# Side-chain swaps in a minibinder against a DUF1330 protein

The starting design is a 76-residue helical minibinder, and its target is a bacterial DUF1330 domain-containing protein. Every structure and outcome here is computed, with no measured affinity behind it.

Target sequence: MSAPLLLVTEVPVLTDAVDKAAETWSAHPTAPGSALFRSLDGEGLLVELTPLTGTDDIAEHADAHRAAADALAPLLAGDFRRQVVAFVEAPKDTDDPLPATPYLQLRHVEVKPPVYDGYRAWRERTIFEVVREHAEVEVFLAYHSLLSTEPGVLFVSGFSVEPDTYQAVFTSPAYQEIVRQAGDTYITDRGLYTRIYARVTA

Starting binder: SMSENQKRIAEIEARLKELKAQMAPLNVQIKAILARVKELGDSEENKAEVKELNAQVRALGKQFRAIFKEELKLTQ

Modelled complex:
Amino acid sequence: MSAPLLLVTEVPVLTDAVDKAAETWSAHPTAPGSALFRSLDGEGLLVELTPLTGTDDIAEHADAHRAAADALAPLLAGDFRRQVVAFVEAPKDTDDPLPATPYLQLRHVEVKPPVYDGYRAWRERTIFEVVREHAEVEVFLAYHSLLSTEPGVLFVSGFSVEPDTYQAVFTSPAYQEIVRQAGDTYITDRGLYTRIYARVTA
Amino acid sequence: SMSENQKRIAEIEARLKELKAQMAPLNVQIKAILARVKELGDSEENKAEVKELNAQVRALGKQFRAIFKEELKLTQ
């Protein structure tokens, strides 16, 4: 069952220190069920997803987060950014708290508040239909912000095929028309950004 | 002779290698099926074949994820 809440933690690391930072973070576990991911775009970004059952868990794990941050400090290129997001719905859910796949895509979507309900109806018949029709996408979870200064919608997607094969689903002409519609009606200027990650395993 | 920790590390590394060897042919099969799906396109005449091929990809993906979960347990 996908986690009802996620703590999303991201930090830029020095680009020549990504392997060392991933190793260091893995040696300083923060919370049960947390998973670490590294970006595949060469930008030196690490992301940790922490499944939560409630917000009390955040305070419970604060010392562990501080210990990890202290250990990572000499390897960082920027500061930690965090958001708490709540599960809303999934065109492709999972039996696990997080996608059990080697690759992850995070899609951040800033929806214009007056059209939020229209956006949800629209995404069901457009974005989610593409997701349901393409086997490349194995898990696709829609989370919305509970506490964040980041965009209020976060899609968490999991896949096992090669990243280029996965990306082709979303660079197709049919999907590019969906992106244009979103930009015309529902999302803010520069309110859509996305990144693909590989799960840190060893 | 190896220490007990060294023996355990070697066992884990051997198992990880075996799991990766099991996953690799699944990825090859999935890639081939998806290439066939792309070749067939979205025409009405191919709809039933595309549906079956996508079901095969989902089944292979489920097998892949089960093996990947075992790999994750070993790396924790």
């Amino acid at each position: 069952m996908s986690a009802p809440l996620l703590l999303v933690t991201e930090v830029p690391v020095l680009t020549d220190a990504v392997d060392k930072a991933a190793e260091t973070w893995s040696a300083h576990p923060t919370a049960p069920g947390s998973a670490l991911f590294r970006s595949l775009d060469g930008e030196g970004l690490l992301v940790e997803l922490t499944p939560l059952t409630g917000t009390d868990d955040i305070a419970e794990h604060a010392d562990a987060h501080r210990a990890a941050a202290d250990a990572l400090a000499p390897l960082l290129a920027g500061d930690f950014r965090r958001q708490v997001v709540a599960f809303v719905e999934a065109p492709k859910d999972t039996d696990d708290p997080l996608p059990a796949t080697p690759y992850l895509q995070l899609r951040h979507v800033e929806v214009k508040p007056p059209v939020y309900d229209g956006y949800r109806a629209w995404r069901e018949r457009t974005i989610f239909e593409v997701v349901r029709e393409h086997a490349e996408v194995e898990v696709f979870l829609a989370y919305h912000s509970l506490l964040s200064t980041e965009p209020g919608v976060l899609f968490v997607s999991g896949f096992s095929v090669e990243p280029d094969t996965y990306q082709a689903v979303f660079t197709s002409p049919a999907y590019q028309e969906i992106v244009r519609q979103a930009g015309d009606t529902y999302i803010t200027d520069r309110g859509l950004y996305t990144r693909i990650y590989a799960r840190v395993t060893a | 002779s190896m220490s007990e920790n060294q023996k355990r590390i070697a066992e884990i590394e051997a198992r990880l290698k075996e799991l990766k060897a099991q996953m690799a042919p699944l990825n090859v099969q999935i890639k081939a099926i998806l290439a066939r799906v792309k070749e067939l396109g979205d025409s009405e005449e191919n709809k039933a074949e595309v549906k079956e091929l996508n079901a095969q990809v989902r089944a292979l993906g489920k097998q892949f994820r089960a093996i990947f979960k075992e790999e994750l347990k070993l790396t924790q």

The binder's second helix makes most of the contact. Its Phe64, Arg65, Phe68 and Lys69 lie against a target surface that includes loop residues Ala100, Thr101 and Pro102. Binder Arg65 forms a salt bridge with target Glu138, and Lys69 forms one with target Asp96. Farther along, Leu72 and Thr75 meet the target's C-terminal stretch. At the other end of the site, binder Asn54 and Val57 rest on target Ala135, while Leu34, from the first helix, rests on target Glu136.

Each swap is made in the working design, the best so far, and compared with it.

## Leu72Tyr

Q: Binder Leu72, in the second helix, packs on the target's strand residue Arg199. Is it correct to say that Leu72Tyr outperforms the working design in predicted binding?

A: No, it underperforms badly, and no reliable bound arrangement emerges. Leucine can lie along the hydrocarbon part of an arginine side chain, and a longer, rigid ring probably does not fit the same space.

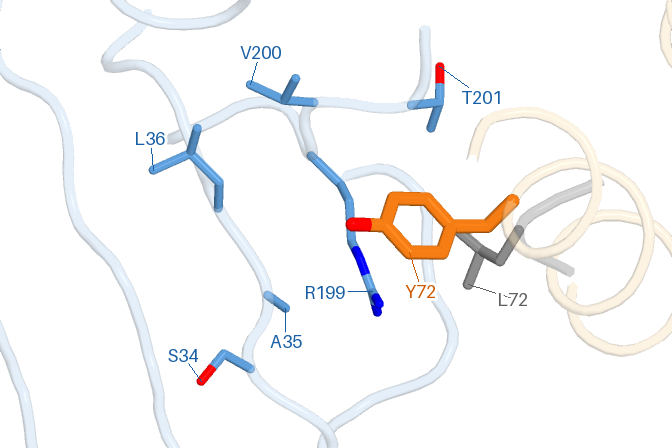
Leu72Tyr laid onto the earlier pose near target Arg199, Val200 and Thr201, with the old side chain gray, the new one orange and target residues blue. Here and below, any dashes link polar atoms that lie close in one sampled model; the description keeps to bonds found in a majority of the models.

## Leu34Phe

Q: Binder Leu34, in the first helix, lies against the target's loop residue Glu136. After Leu34Phe, is the binder expected to bind more or less avidly?

A: Far less avidly, it seems, and the binder cannot be placed with confidence. Both side chains are hydrophobic, so the likely trouble is the size and flat shape of the ring.

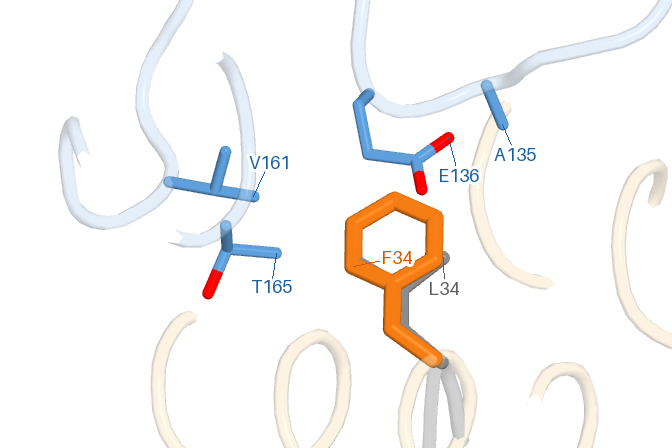
Leu34Phe near target Ala135, Glu136, Val161 and Thr165.

## Asn27Leu

Q: Binder Asn27, in the first helix, only grazes the target's loop residue Ser160. Should Asn27Leu bind worse than the working design?

A: No, it is predicted to bind far better. Leu27 now packs on Ser160. Leucine is close to asparagine in size, but is cheaper to remove from water and more at home in a helix, and either property could help. Asn27Leu joins the working design.

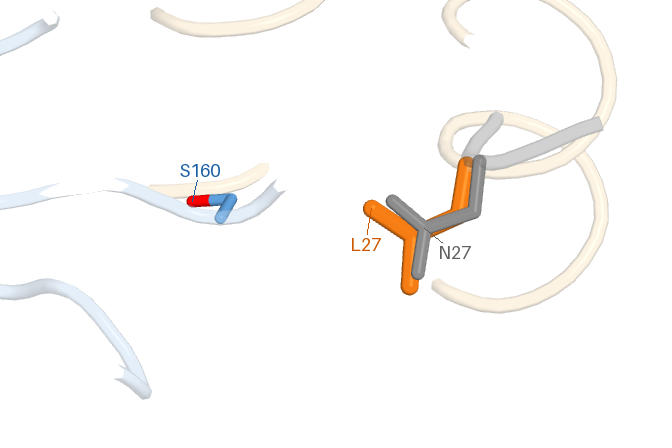
Asn27Leu beside target Ser160.

## Lys69Tyr

Q: Binder Lys69, in the second helix, packs on target Asp96 and Ala100 and pairs its charge with Asp96. Does Lys69Tyr outperform the working design in modelled binding?

A: No, it falls far short, with no dependable docking. Tyrosine cannot form the salt bridge, which suggests that this loop needs a positive partner, although the ring's bulk could also be at fault.

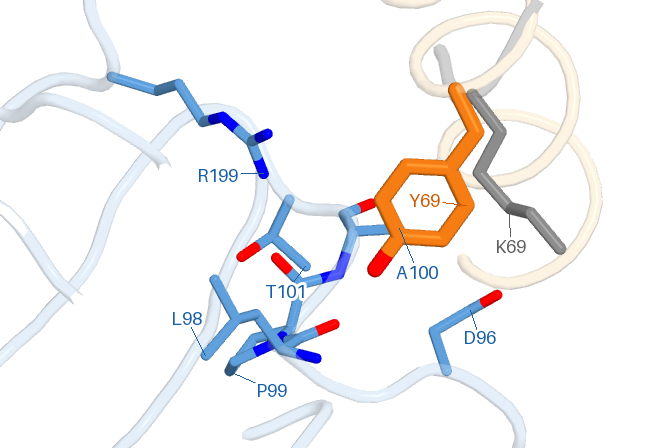
Lys69Tyr laid onto the earlier pose near target Asp96, Ala100 and Thr101.

## Thr75Ser

Q: Binder Thr75, at the end of the second helix, packs on target Thr201 and Ala202 and hydrogen-bonds to the backbone of Thr201. After Thr75Ser, is predicted binding more or less avid?

A: Apparently neither. Ser75 keeps the hydrogen bond but loses the packing, so threonine's methyl group seems to add little. The working design retains Thr75.

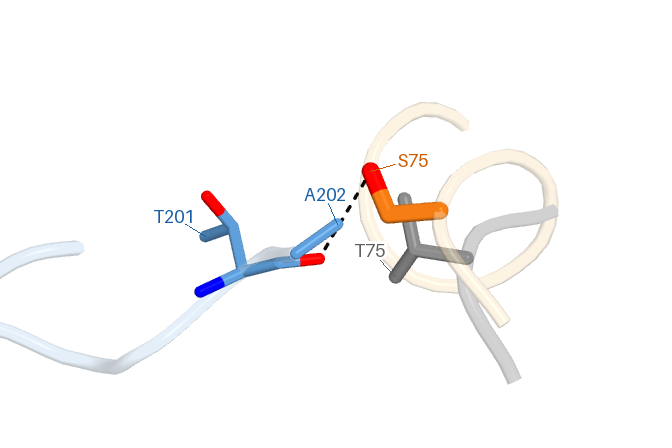
Thr75Ser beside target Thr201 and Ala202.

## Phe68Val

Q: Binder Phe68, in the second helix, touches target Ala100, Thr101, Pro102, Arg199 and Thr201. Should Phe68Val bind worse than the working design?

A: Yes, far worse by prediction, and its position on the target becomes uncertain. The ring spans the gap between a loop and the target's C-terminal stretch. Valine is hydrophobic too, but probably too short to reach both.

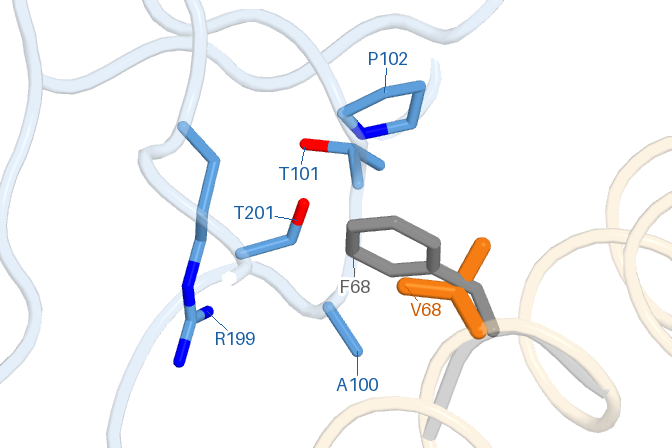
Phe68Val laid onto the earlier pose among target Ala100, Thr101, Pro102, Arg199 and Thr201.

## Lys69Ile

Q: Binder Lys69 still rests on target Ala100 and forms its salt bridge with Asp96. Is it correct that Lys69Ile outperforms the working design in computed binding?

A: No, it underperforms by a wide margin and yields no trustworthy complex. An aliphatic side chain serves no better than an aromatic one. Both swaps remove a flexible chain with a positive tip, so the lost pairing with Asp96 is the simplest shared explanation.

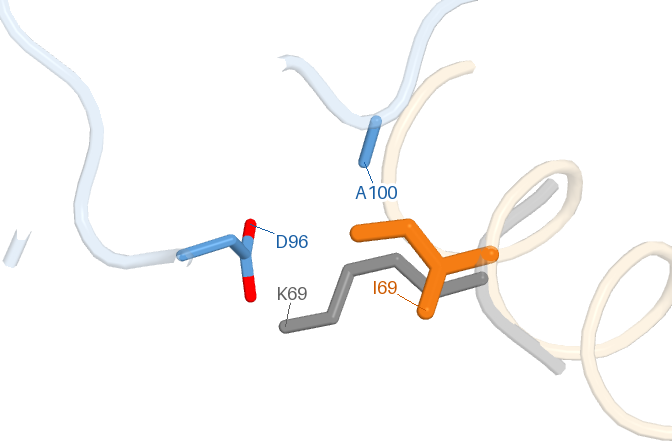
Lys69Ile laid onto the earlier pose beside target Asp96 and Ala100.

## Leu34His

Q: In the current working design, binder Leu34 touches target Val161 as well as Glu136. After Leu34His, should binding be more or less avid?

A: Much less avid, the prediction says, with no settled binding geometry. Histidine could in principle hydrogen-bond to a glutamate, but its polar ring seems a poor substitute for leucine against Val161.

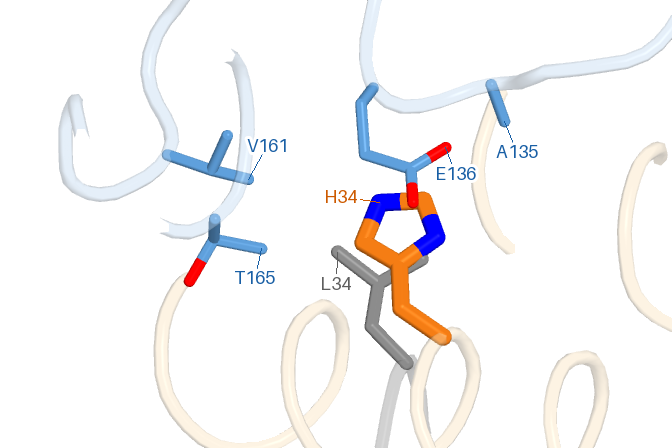
Leu34His near target Ala135, Glu136, Val161 and Thr165.

## Leu34Tyr

Q: Leu34Tyr puts a ring bearing a hydroxyl where the binder's leucine meets target Glu136 and Val161. Should this design bind worse than the working design?

A: Yes, it is expected to bind far worse, and again no convincing placement is found. Phenylalanine, histidine and tyrosine differ in polarity yet fare alike, which points to ring shape as the problem.

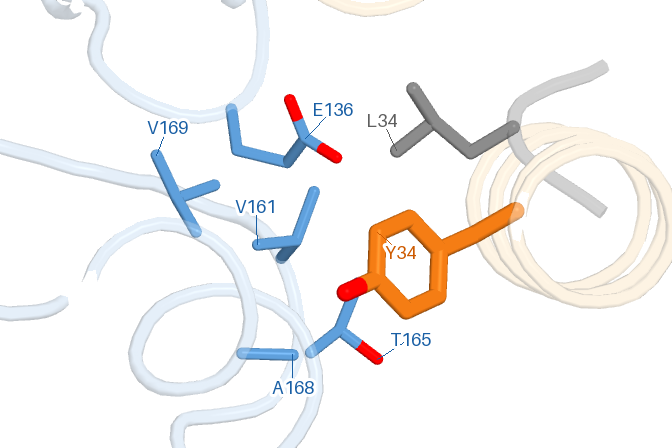
Leu34Tyr near target Glu136, Val161, Thr165, Ala168 and Val169.

## Leu34Ala

Q: Leu34Ala shortens the binder side chain that lies on target Glu136 and Val161. Does it outperform the working design in predicted binding?

A: No, it underperforms, though less severely than the rings. Ala34 only brushes target Ala135 and Glu136, and other contacts shift. Binder Lys31 now packs on target Val161, while binder Arg58 packs on target Lys92 and hydrogen-bonds to the backbone of Glu138. Binder Asn54 leaves target Ala135, and target Thr201 loses both its packing with Phe68 and its hydrogen bond with Thr75. Leucine's bulk may help hold the whole binder in register.

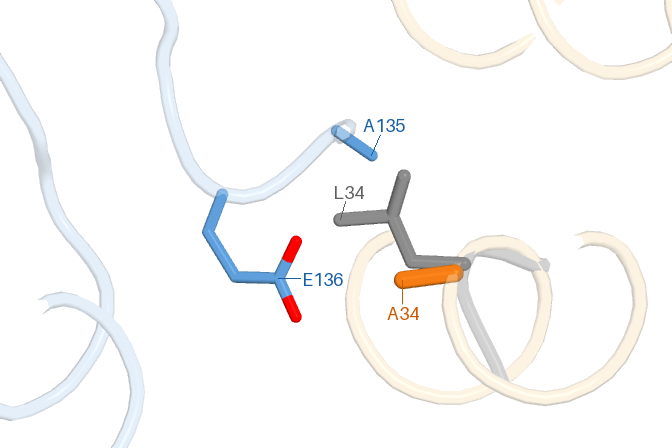
Leu34Ala beside target Ala135 and Glu136, with the old binder laid onto the new pose.

## Gly61Leu

Q: Binder Gly61, in the second helix, makes only glancing contact with the target's strand residue Glu138. After Gly61Leu, is the binder expected to bind more or less avidly?

A: More avidly, it seems. Leu61 packs on Glu138, probably filling space that glycine leaves empty, and may also steady the helix. The gain comes even though binder Leu27 stops packing on target Ser160, Asn54 on Ala135, and Arg65 on Ala100. Gly61Leu joins Asn27Leu in the working design.

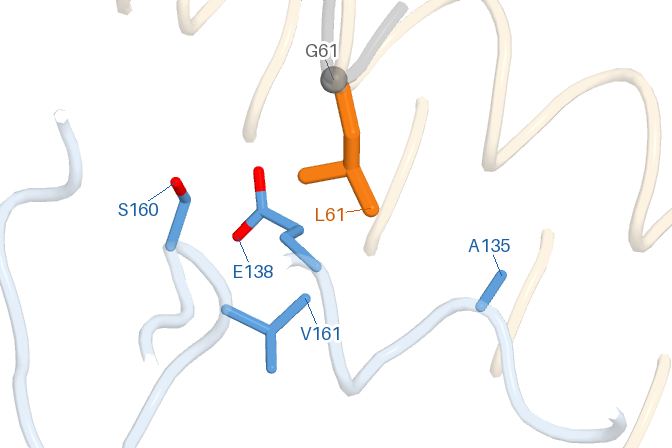
Gly61Leu among target Ala135, Glu138, Ser160 and Val161.

## Thr75Ser with Leu61 in place

Q: Binder Thr75 now just skims target Ala202. In this setting, should Thr75Ser bind worse than the working design?

A: No, predicted binding is about the same. Ser75 touches Ala202 just as lightly, so this end of the helix appears to contribute little with either residue. Thr75 stays.

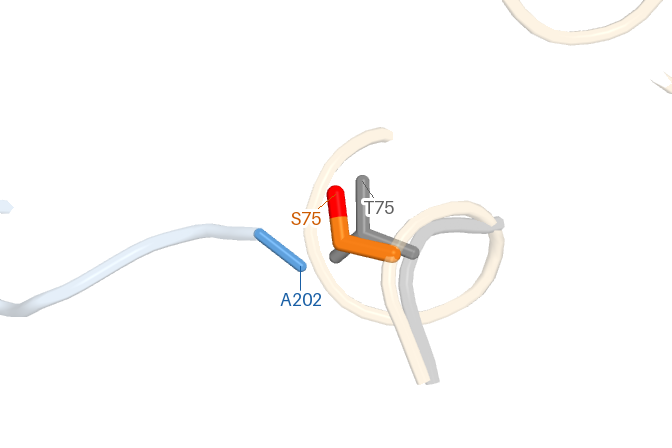
Thr75Ser beside target Ala202.

## Phe64Trp

Q: Binder Phe64, in the second helix, packs on the target's loop residues Pro102 and Ser160. Is it correct that Phe64Trp outperforms the working design in modelled binding?

A: No, it underperforms. Trp64 keeps the same partners, while binder Asn54 regains target Ala135 and Arg65 regains Ala100, so the contacts do not explain the drop. The larger ring may simply fit less comfortably.

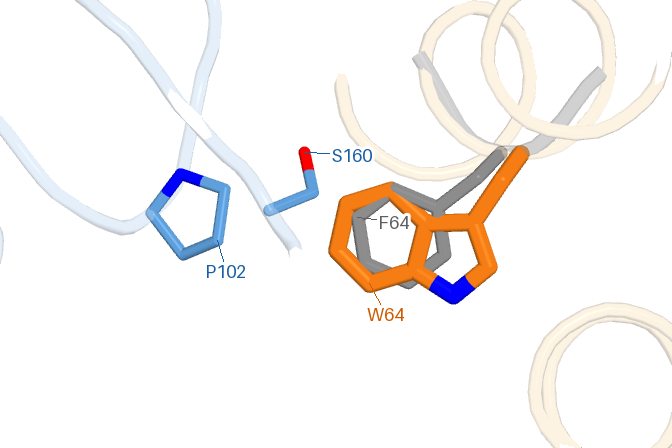
Phe64Trp beside target Pro102 and Ser160.

## Ala21Gly

Q: Binder Ala21, in the first helix, has no lasting contact with the target. After Ala21Gly, is computed binding more or less avid?

A: Neither, apparently. Gly21 also stays clear of the target. Glycine tends to loosen a helix, but no cost shows in this comparison. The swap is not carried forward.

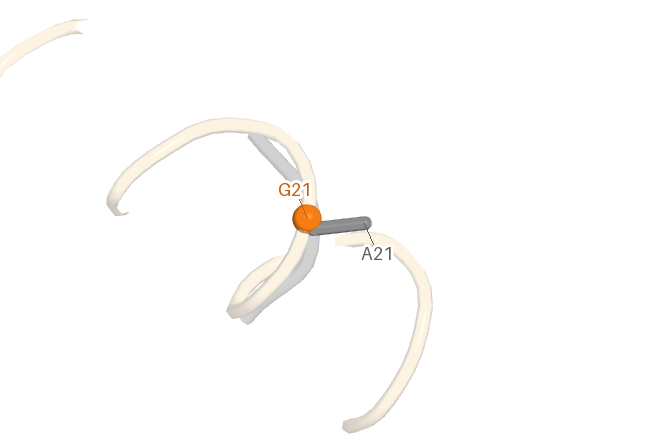
Ala21Gly, with no target residue close enough to be drawn.

## Glu44Pro

Q: Binder Glu44, near the start of the second helix, makes no persistent target contact. Should Glu44Pro bind worse than the working design?

A: No, it is predicted to bind about as well. Pro44 is likewise away from the interface. Proline is often tolerated in a helix's first turn, which may explain the lack of effect. The working design keeps Glu44.

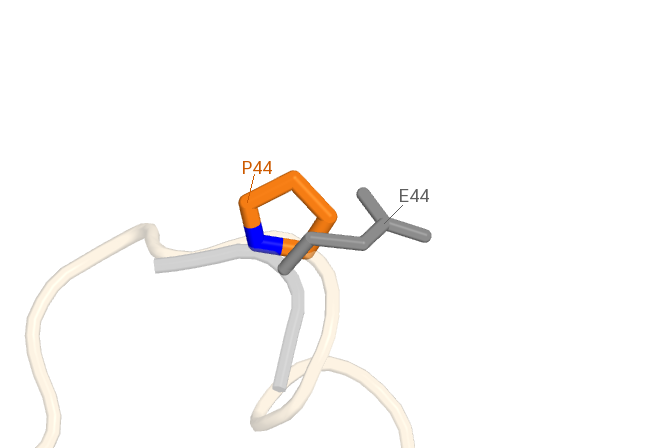
Glu44Pro, with no target residue near enough to appear.

## Leu34Gly

Q: With Leu61 present, binder Leu34 packs on target Glu136. Does Leu34Gly outperform the working design in expected binding?

A: No, it underperforms. Gly34 makes no steady contact with the target. As with alanine, removing bulk costs less than adding a ring, which suggests a space that suits leucine's size and shape.

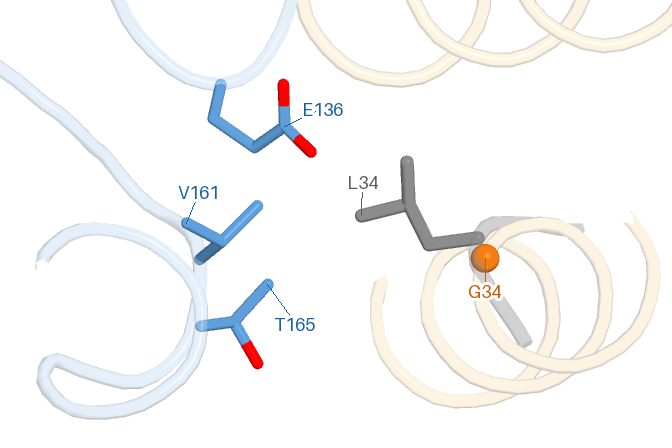
Leu34Gly near target Glu136, Val161 and Thr165.

## The resulting design

The best design overall carries Asn27Leu and Gly61Leu. It is predicted to bind far better than the starting design, and its interface is modelled with confidence.

Final binder: SMSENQKRIAEIEARLKELKAQMAPLLVQIKAILARVKELGDSEENKAEVKELNAQVRALLKQFRAIFKEELKLTQ

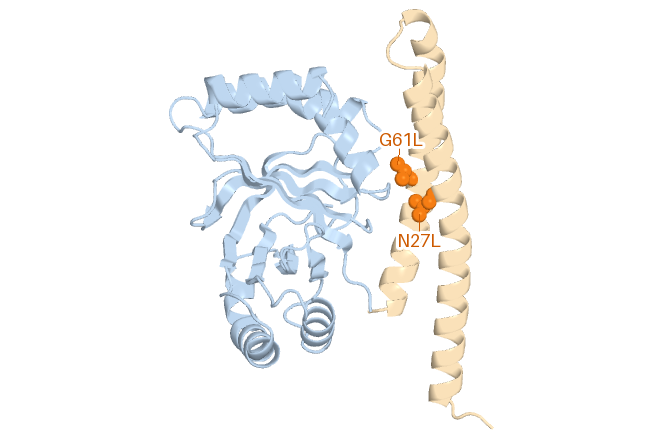
The whole final complex, with the target pale blue, the binder pale orange and the side chains that differ from the start as orange spheres.

## What this target wants from a binder

The predictions favor a helix that presents hydrophobic side chains of well-matched size. Binder Phe68 spans target Ala100, Thr101, Pro102 and Arg199, flanked by Phe64 on Pro102 and Ser160 and by Leu72 on Arg199. Leucine is also favored at binder position 61, against target Glu138, and at 34, against Glu136, so even acidic residues offer surface for packing. Leu27 brings a large predicted gain when introduced, but it no longer packs on Ser160 in the final complex, so its benefit may be partly indirect.

Charge appears to matter at binder position 69, where lysine pairs with target Asp96. The final model also pairs binder Arg65 with target Glu138 and Lys31 with Glu162, and rests Val57 and Arg58 on target Ala135, though no swap tests these positions.

The predictions argue against rings or very small residues at binder position 34, tryptophan at 64, valine at 68, uncharged replacements such as tyrosine or isoleucine at 69, and tyrosine at 72. They are indifferent to the swaps tried at 21, 44 and 75, which lie off the interface or at its edge.